User: A histidine lies in the middle of the binding site on this MarR family regulator from Eubacteriales, within reach of both helices of a minibinder.

Target sequence: MPDISPDDILKMTSVIHRKTQMYLNEETKTLGVTSGQTPFIMIICENGKMVQNQFCEILDMDKSTVAKMMAKLEANGYITRSPNPKDNRSIDVSPTSKSQELYPLLKKIGEEWSLKLTKNLTVSEKTVFVEMLKKVTENAVTM

Starting binder: SISSELFRQFYILEFKIDQATQKIEEDEGKASEEEKRRKRRRLARLKIEFVLVLLAMIASTAQ

Co-folded model of the target and the binder:
Amino acid sequence: MPDISPDDILKMTSVIHRKTQMYLNEETKTLGVTSGQTPFIMIICENGKMVQNQFCEILDMDKSTVAKMMAKLEANGYITRSPNPKDNRSIDVSPTSKSQELYPLLKKIGEEWSLKLTKNLTVSEKTVFVEMLKKVTENAVTM
Amino acid sequence: SISSELFRQFYILEFKIDQATQKIEEDEGKASEEEKRRKRRRLARLKIEFVLVLLAMIASTAQ
Repeated sequence: MPDISPDDILKMTSVIHRKTQMYLNEETKTLGVTSGQTPFIMIICENGKMVQNQFCEILDMDKSTVAKMMAKLEANGYITRSPNPKDNRSIDVSPTSKSQELYPLLKKIGEEWSLKLTKNLTVSEKTVFVEMLKKVTENAVTM
Repeated sequence: SISSELFRQFYILEFKIDQATQKIEEDEGKASEEEKRRKRRRLARLKIEFVLVLLAMIASTAQ
């Protein structure tokens, strides 16, 4: 096998991400969702009803872009929107049964990918990953 | 098992990386060199965060 330079850590993270992106695109395509829609579905199904503009901070998007995506998600049946009863200039967003049925399938895709990436790791090697992360975390906390 | 928060962060970071990559590609030739460097640093940070979330998901399977 060719050796991989230790200096290629960022290159390896980019490869891992690119392969993850390809996997997610293929798997979500079979569910009829786009990569742009999946984070919105994950957020709303986790939080339940929430204010539309909260997505701006979570996803680092401006208000107009969030509003356009919410309209598209509503048209596709993933969410419903209603005026906020405490502030009628705010919009409440709620998940639908369509998005709630999709949510566990999105989690399964992520779980299956995690298992595929680690299939050749032993229990001992996975334990080393945990120990290394713990040590790095402790150093950060004590600084 | 893998917590729902980790799955949410996994999909959020994937989305943010895709958006950041598209912005760099759209701005090629238009942005100043300082802006290009700033965007590339942000993209690198997002990829590191993504790998850390993935490692946390891997750690969850060690249990």

How does the binder sit?

Model: Its first helix runs past that histidine, H17, and across a largely nonpolar target surface including L24, P39, M42 and L59. Its second reaches from target L10 to F129. All structures and binding changes here are a computational model's predictions, not experimental observations. Substituted residues are the binder's, and their contact partners are the target's. The best design so far is the template for each new one.

User: What does T21->R do?

Model: T21, in the first helix, has no lasting target contact. The substitution is predicted to be neutral, so the template stays. Arginine only grazes H17 and Q21, probably too lightly to matter.

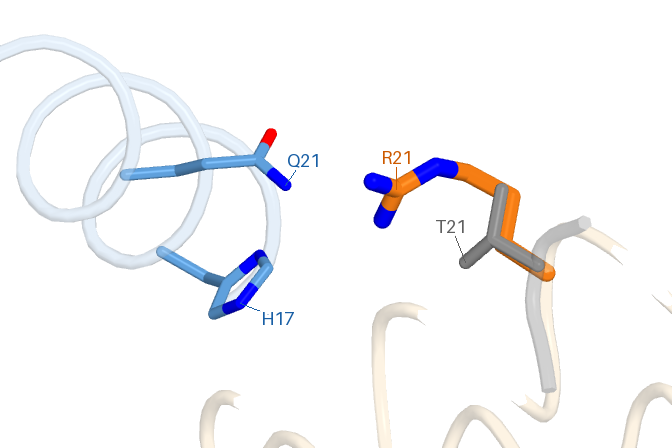
T21->R near target H17 and Q21, with the old side chain gray, the new one orange and target residues blue. Only one of the repeated predictions is pictured each time, with dashes for its possible hydrogen bonds; the description keeps to bonds found in a majority of the models.

User: And Y11->W/K16->W/L54->M?

Model: Y11 lies against L24, T38, M42 and L106, hydrogen bonding to the L106 backbone. K16 bonds to the backbone of target I58 and touches L59, while L54, in the second helix, meets L117. Predicted binding is greatly reduced, and no reliable pose emerges. The tryptophans may be too bulky, but no single substitution can be blamed.

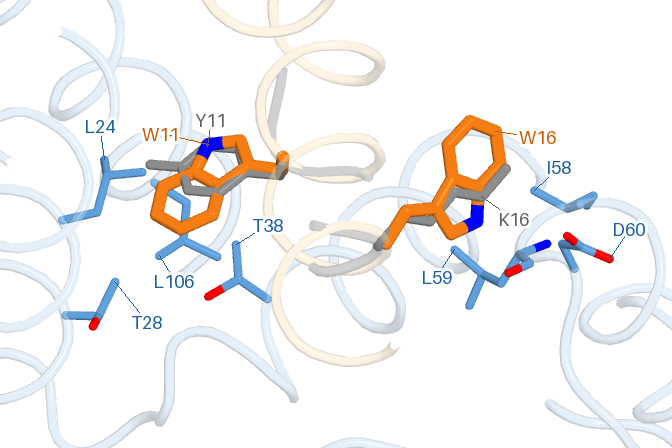
Y11->W and K16->W with target L24, T38, I58, L59 and L106.

User: What about F10->E/Y11->F/A59->D?

Model: F10 rests on T20 and L24, beside Y11 and its backbone bond. A59 just brushes V130. Predicted affinity falls sharply, and the binder cannot be placed with confidence. Putting carboxylates near nonpolar surface and removing the tyrosine hydroxyl could both be costly.

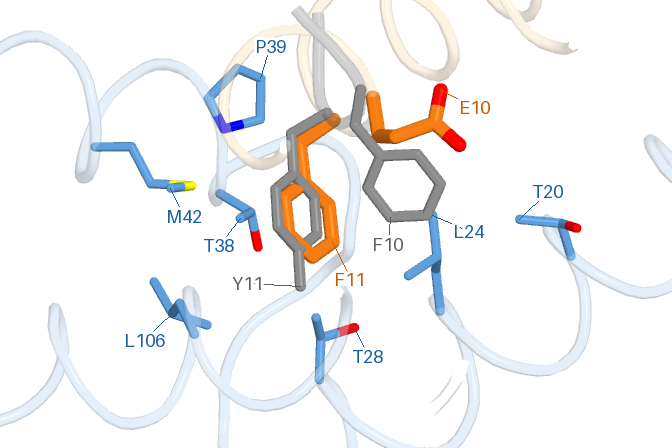
Y11->F and F10->E with target T20, L24, M42 and L106.

User: How does K47->T fare?

Model: K47, in the second helix, hardly reaches S14. Predicted binding is improved, and this design becomes the template. Threonine packs against H17, and binder L54 gains contact with W113, so the shorter side chain may let this helix settle closer.

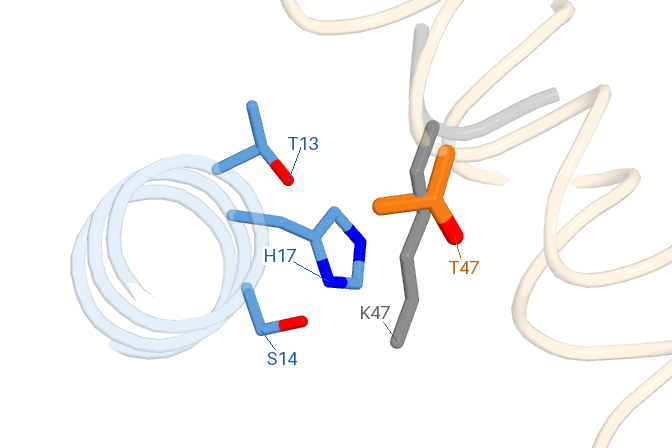
K47->T with target T13, S14 and H17.

User: What happens with F7->L?

Model: F7, early in the first helix, covers K107, G110 and E111. The substitution is predicted to be deleterious and is dropped. Leucine keeps those partners, but the second helix loses contacts with G110, W113 and S114. A shift in neighboring packing may be the cost in this template.

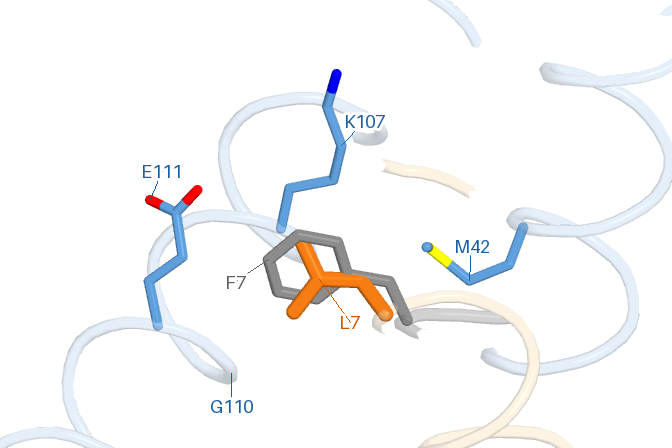
F7->L with target K107, G110 and E111.

User: And S4->D/E14->T/T21->R?

Model: S4 hydrogen bonds to K107. E14 bonds to H17 and Q21 and touches L24, while T21 is free. Predicted affinity falls. D4 forms a salt bridge with K107 but sits near the acidic E46, whose bridge to binder R8 disappears. T14 trades side-chain bonds for a backbone bond to H17, and R21 nears target R18. Repulsion between like charges may contribute.

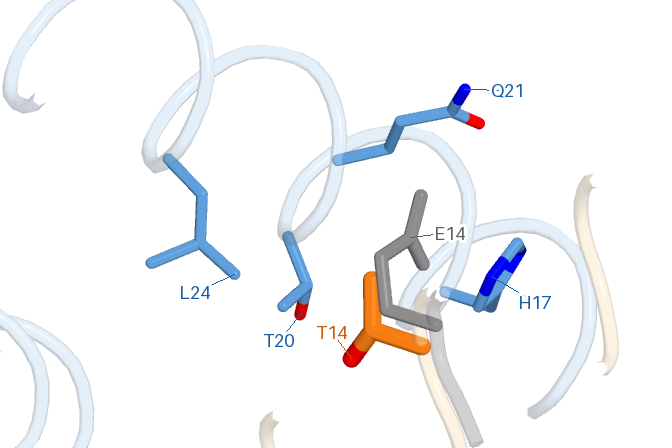
E14->T with target H17, T20, Q21 and L24.

User: What of R8->K/F10->V/Y11->F?

Model: R8 touches I43 and forms a salt bridge with E46. F10 covers T20, L24 and G110, and Y11 bonds to L106. Together these are predicted to be strongly deleterious. Lysine keeps the bridge, but valine scarcely reaches L24, and F11 retains nonpolar packing without the hydrogen bond. The losses at 10 and 11 are the likelier causes.

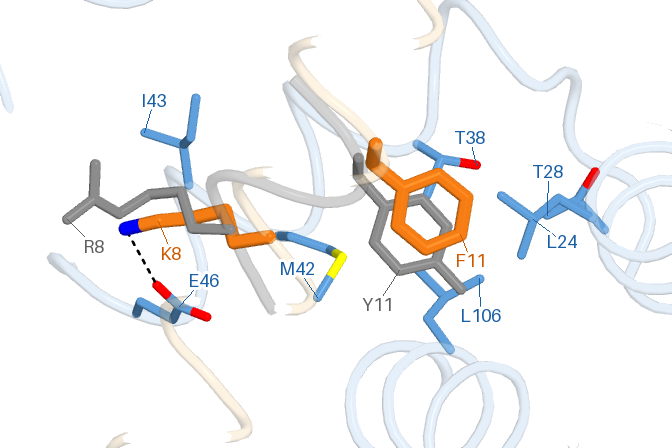
Y11->F and R8->K with target L24, M42, E46 and L106.

User: What does T47->E do?

Model: T47 leans on H17. Predicted binding is reduced, so threonine stays. In this setting glutamate finds no stable partner, and the lost histidine contact probably explains the drop.

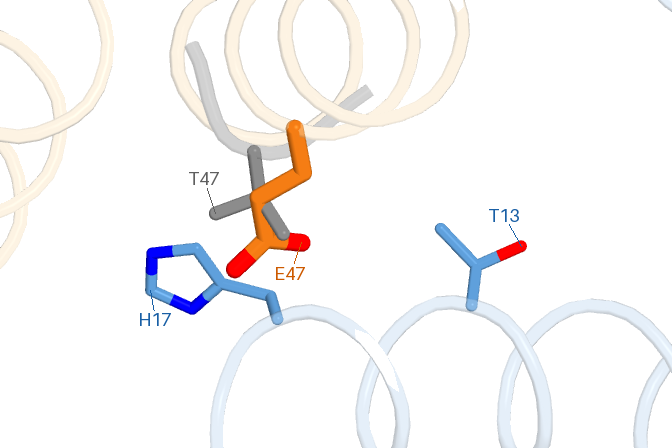
T47->E with target T13 and H17.

User: How about I2->L/I58->L/A59->L?

Model: I2, in the opening loop, touches E111. Late in the second helix, binder I58 meets S114 and T118, and A59 meets F129. Predicted affinity falls steeply. L2 loses its contact, L58 moves toward K126, and binder L59 toward V130, while E14 loses its bond to Q21. The altered shapes may unseat the helices, though these contacts hardly explain so large a drop.

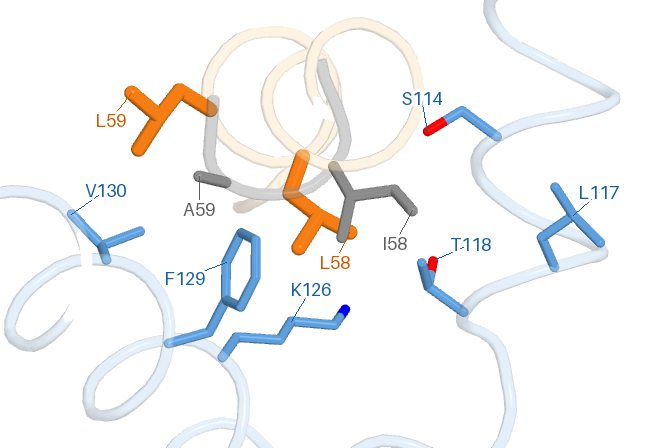
I58->L and A59->L with target S114, T118, K126, F129 and V130.

User: And R8->P/E14->Q/K16->R?

Model: These first-helix residues make polar links to target E46, to H17 and Q21, and to the I58 backbone, respectively. Predicted binding is severely reduced, with no trustworthy pose. Proline is a plausible culprit, since it disrupts helices and cannot form the salt bridge, but it is not tested alone.

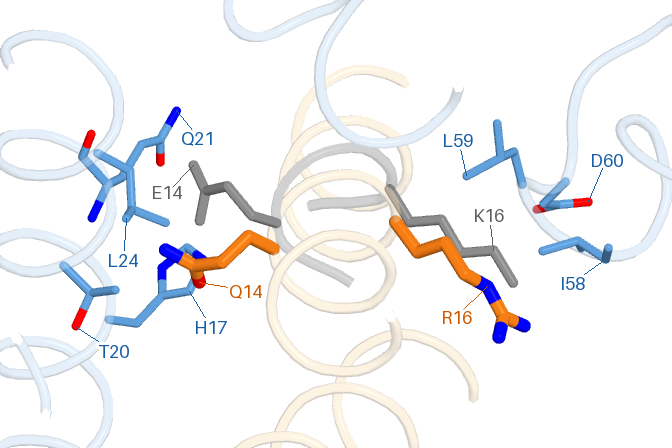
E14->Q and K16->R with target H17, Q21, I58 and L59.

User: What comes of S4->F/K16->R/I17->V?

Model: S4 bonds to K107, K16 bonds to the target I58 backbone, and I17 touches H17. The combination is predicted to be highly deleterious. F4 lies against Y103 and K107, and V17 still meets H17, but R16 only skims target residues 57 to 60. Losing the hydrogen bonds at 4 and 16 may outweigh the added packing.

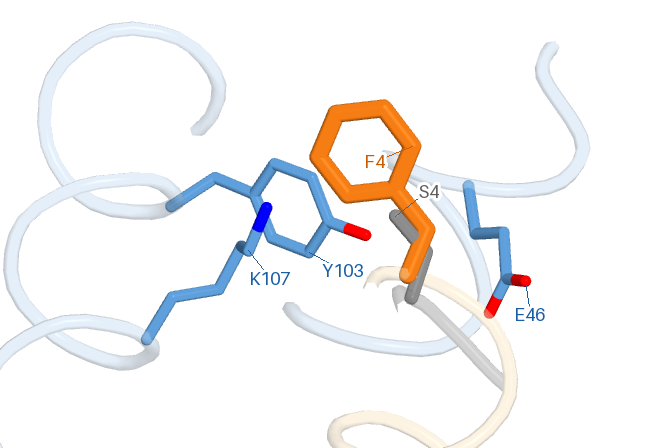
S4->F with target E46, Y103 and K107.

User: What about T21->R alone, now that the template carries T47?

Model: T21 still has no steady partner. Predicted affinity falls. Arginine bonds to H17 but presses against the positively charged R18, and binder E14 loses its own bond to H17. Repulsion and competition for the histidine may make a previously neutral substitution costly.

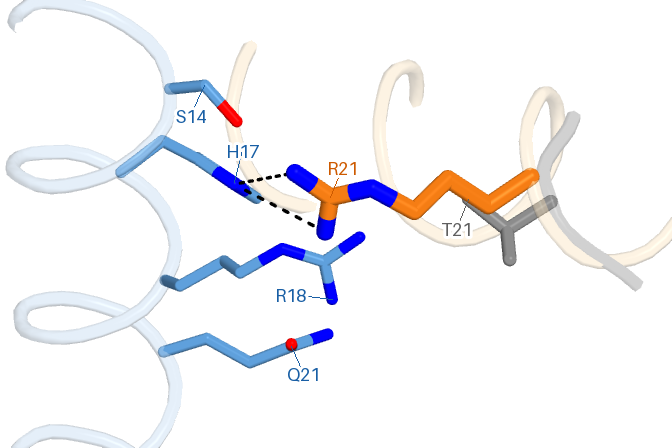
T21->R with target H17, R18 and Q21.

User: And I17->A/T21->R/T47->E?

Model: I17 and T47 flank H17 from different helices, and T21 is free. The set is predicted to be beneficial and becomes the template. A17 still touches H17, R21 bonds to it despite nearby R18, and E47 now touches it while bonding to S14. Binder E14 gives up its side-chain bonds to H17 and Q21. R21 and E47 were each deleterious alone, so alanine may make room for them, or the two may need each other.

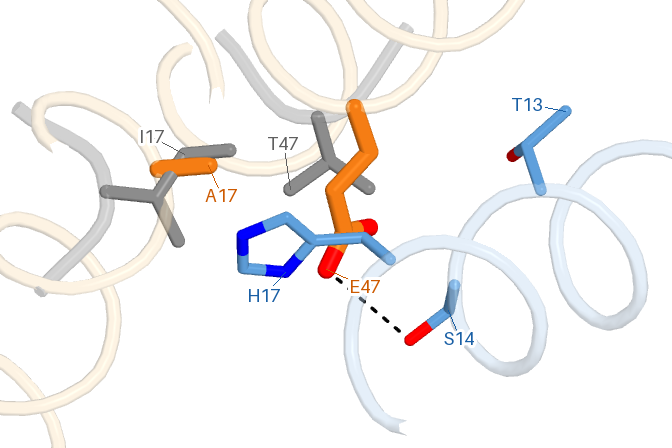
T47->E and I17->A with target T13, S14 and H17.

User: How does F7->V/F50->W/V51->L fare?

Model: F7 covers K107, G110 and E111. In the second helix, F50 meets H17 and T20, and V51 meets T13 and I16. Predicted binding is greatly reduced, so the template stays. V7 loses G110 and E111, while W50 reaches I16 and L51 leaves it. Valine may be too short, or the larger pair may crowd the target helix.

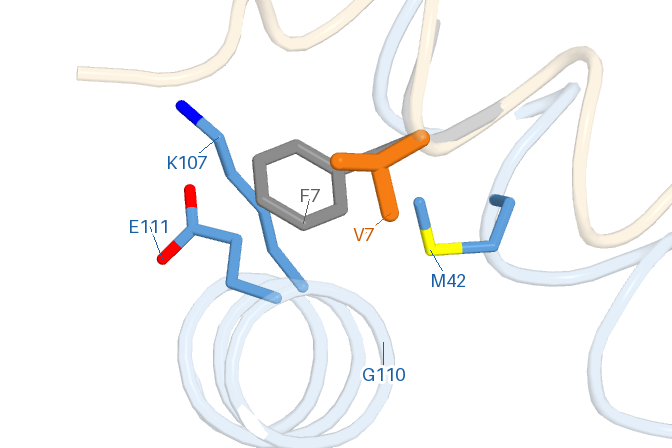
F7->V with target M42, K107, G110 and E111.

User: What about F7->L/E14->T?

Model: F7 has those same partners, and E14 now touches Q21 and L24, with a backbone bond to H17. Predicted affinity rises, giving a new template. Both replacements keep these contacts. Elsewhere, binder S4 switches from K107 to E46, R8 gains M42, and E47 gains T13. Both substitutions appeared in weaker predicted designs, so context seems to matter. Perhaps glutamate's charge is a burden once its side-chain bonds are gone.

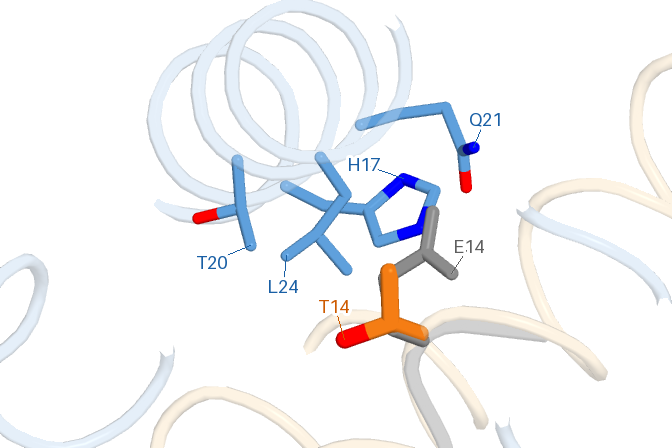
E14->T with target H17, T20, Q21 and L24.

User: And Q9->D/D18->N/E47->K?

Model: Q9 has no regular target contact, D18 touches Q21, and E47 lies against T13, S14 and H17, bonding to S14. Predicted binding is reduced. D9 stays free and N18 keeps Q21, while K47 retains S14 but loses T13 and H17. That loss may matter, though the substitutions are not separated.

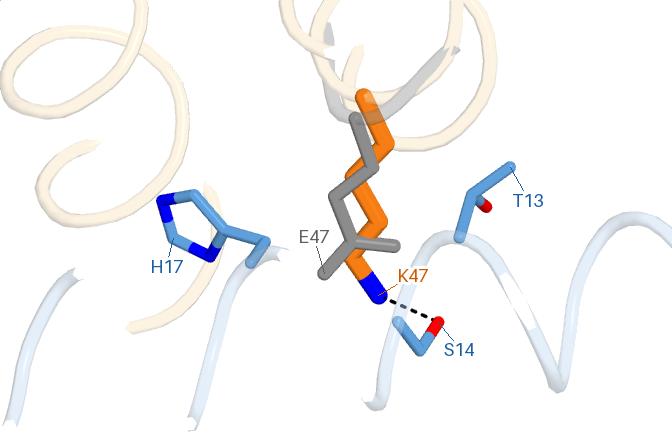
E47->K with target T13, S14 and H17.

User: What does L13->S/T14->L/T61->R do?

Model: L13 grazes H17, T14 touches Q21 and L24, and T61, near the binder's end, brushes K126. The design is predicted to be beneficial and becomes the template. S13 has no steady contact, and R61 rests on L115. L14 keeps the backbone bond to H17 and spreads across H17, T20, Q21 and L24. Fuller nonpolar packing is a likely reason, but leucine cannot take sole credit.

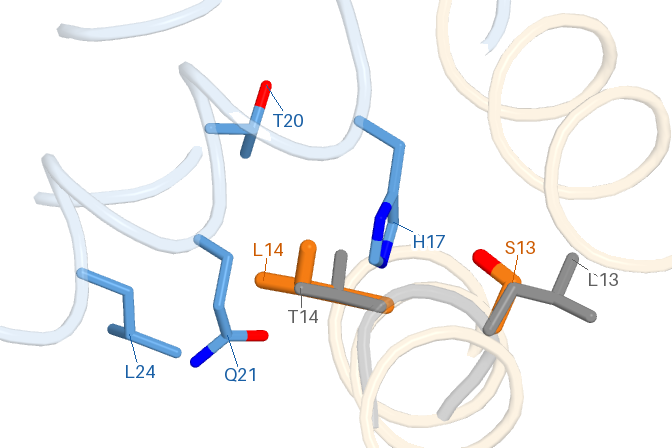
T14->L and L13->S with target H17, T20, Q21 and L24.

User: And F15->H/A17->L/L55->I?

Model: F15 sits among G36, P39, L59 and M61. A17 touches H17, and L55 touches F129. Predicted affinity falls sharply, and the template stays. H15 loses G36, I55 loses F129, and L17 meets H17 while binder L14 loses H17 and Q21. A polar ring may suit the nonpolar patch poorly, and the larger residue at 17 may displace its neighbor.

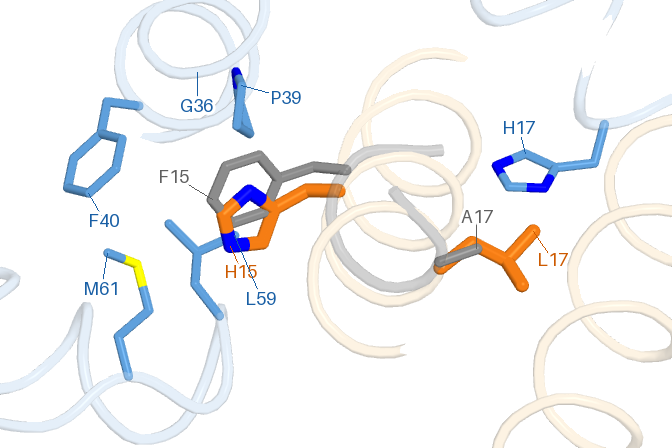
F15->H and A17->L with target H17, G36, P39, L59 and M61.

User: Which design is best overall, and what does this target want?

Model: The best carries F7->L/L13->S/E14->L/I17->A/T21->R/K47->E/T61->R. Its predicted binding is greatly improved over the start, and its modelled interface is confident.

Final binder: SISSELLRQFYISLFKADQARQKIEEDEGKASEEEKRRKRRRLARLEIEFVLVLLAMIASRAQ

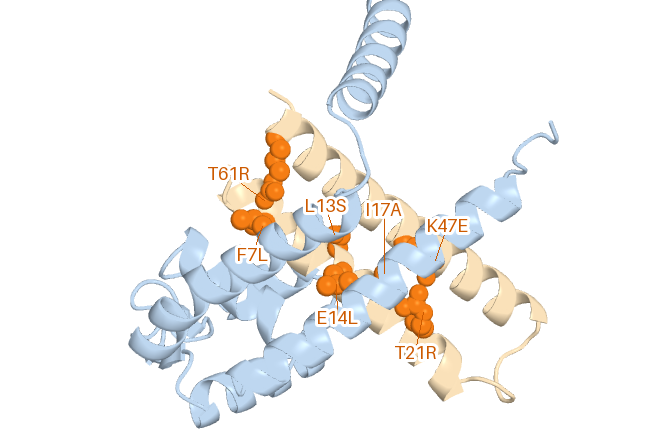
The whole final complex, with the target pale blue, the binder pale orange and side chains that differ from the start as orange spheres.

The predictions favor an aromatic core on the binder's first helix: F10 against target T20 and W113, Y11 with its hydroxyl available to the L106 backbone, and F15 against P39, L59 and M61. Binder R8 beside target E46 and K16 at the target I58 backbone supply polar edges. On the second helix, F50, V51, L54, L55 and I58 provide nonpolar packing. Most of these were varied only in groups, so their individual importance is inferred.

Around target H17, the predictions favor a matched set of binder residues: leucine at 14, a small alanine at 17, arginine at 21, and glutamate at 47 reaching target S14. Position 7 suits phenylalanine or leucine against target G110, depending on context.

They argue against replacing the core aromatics, disturbing K16, putting proline in the first helix or adding bulk beside the histidine. Charged residues near that histidine appear to help only when their neighbors accommodate them.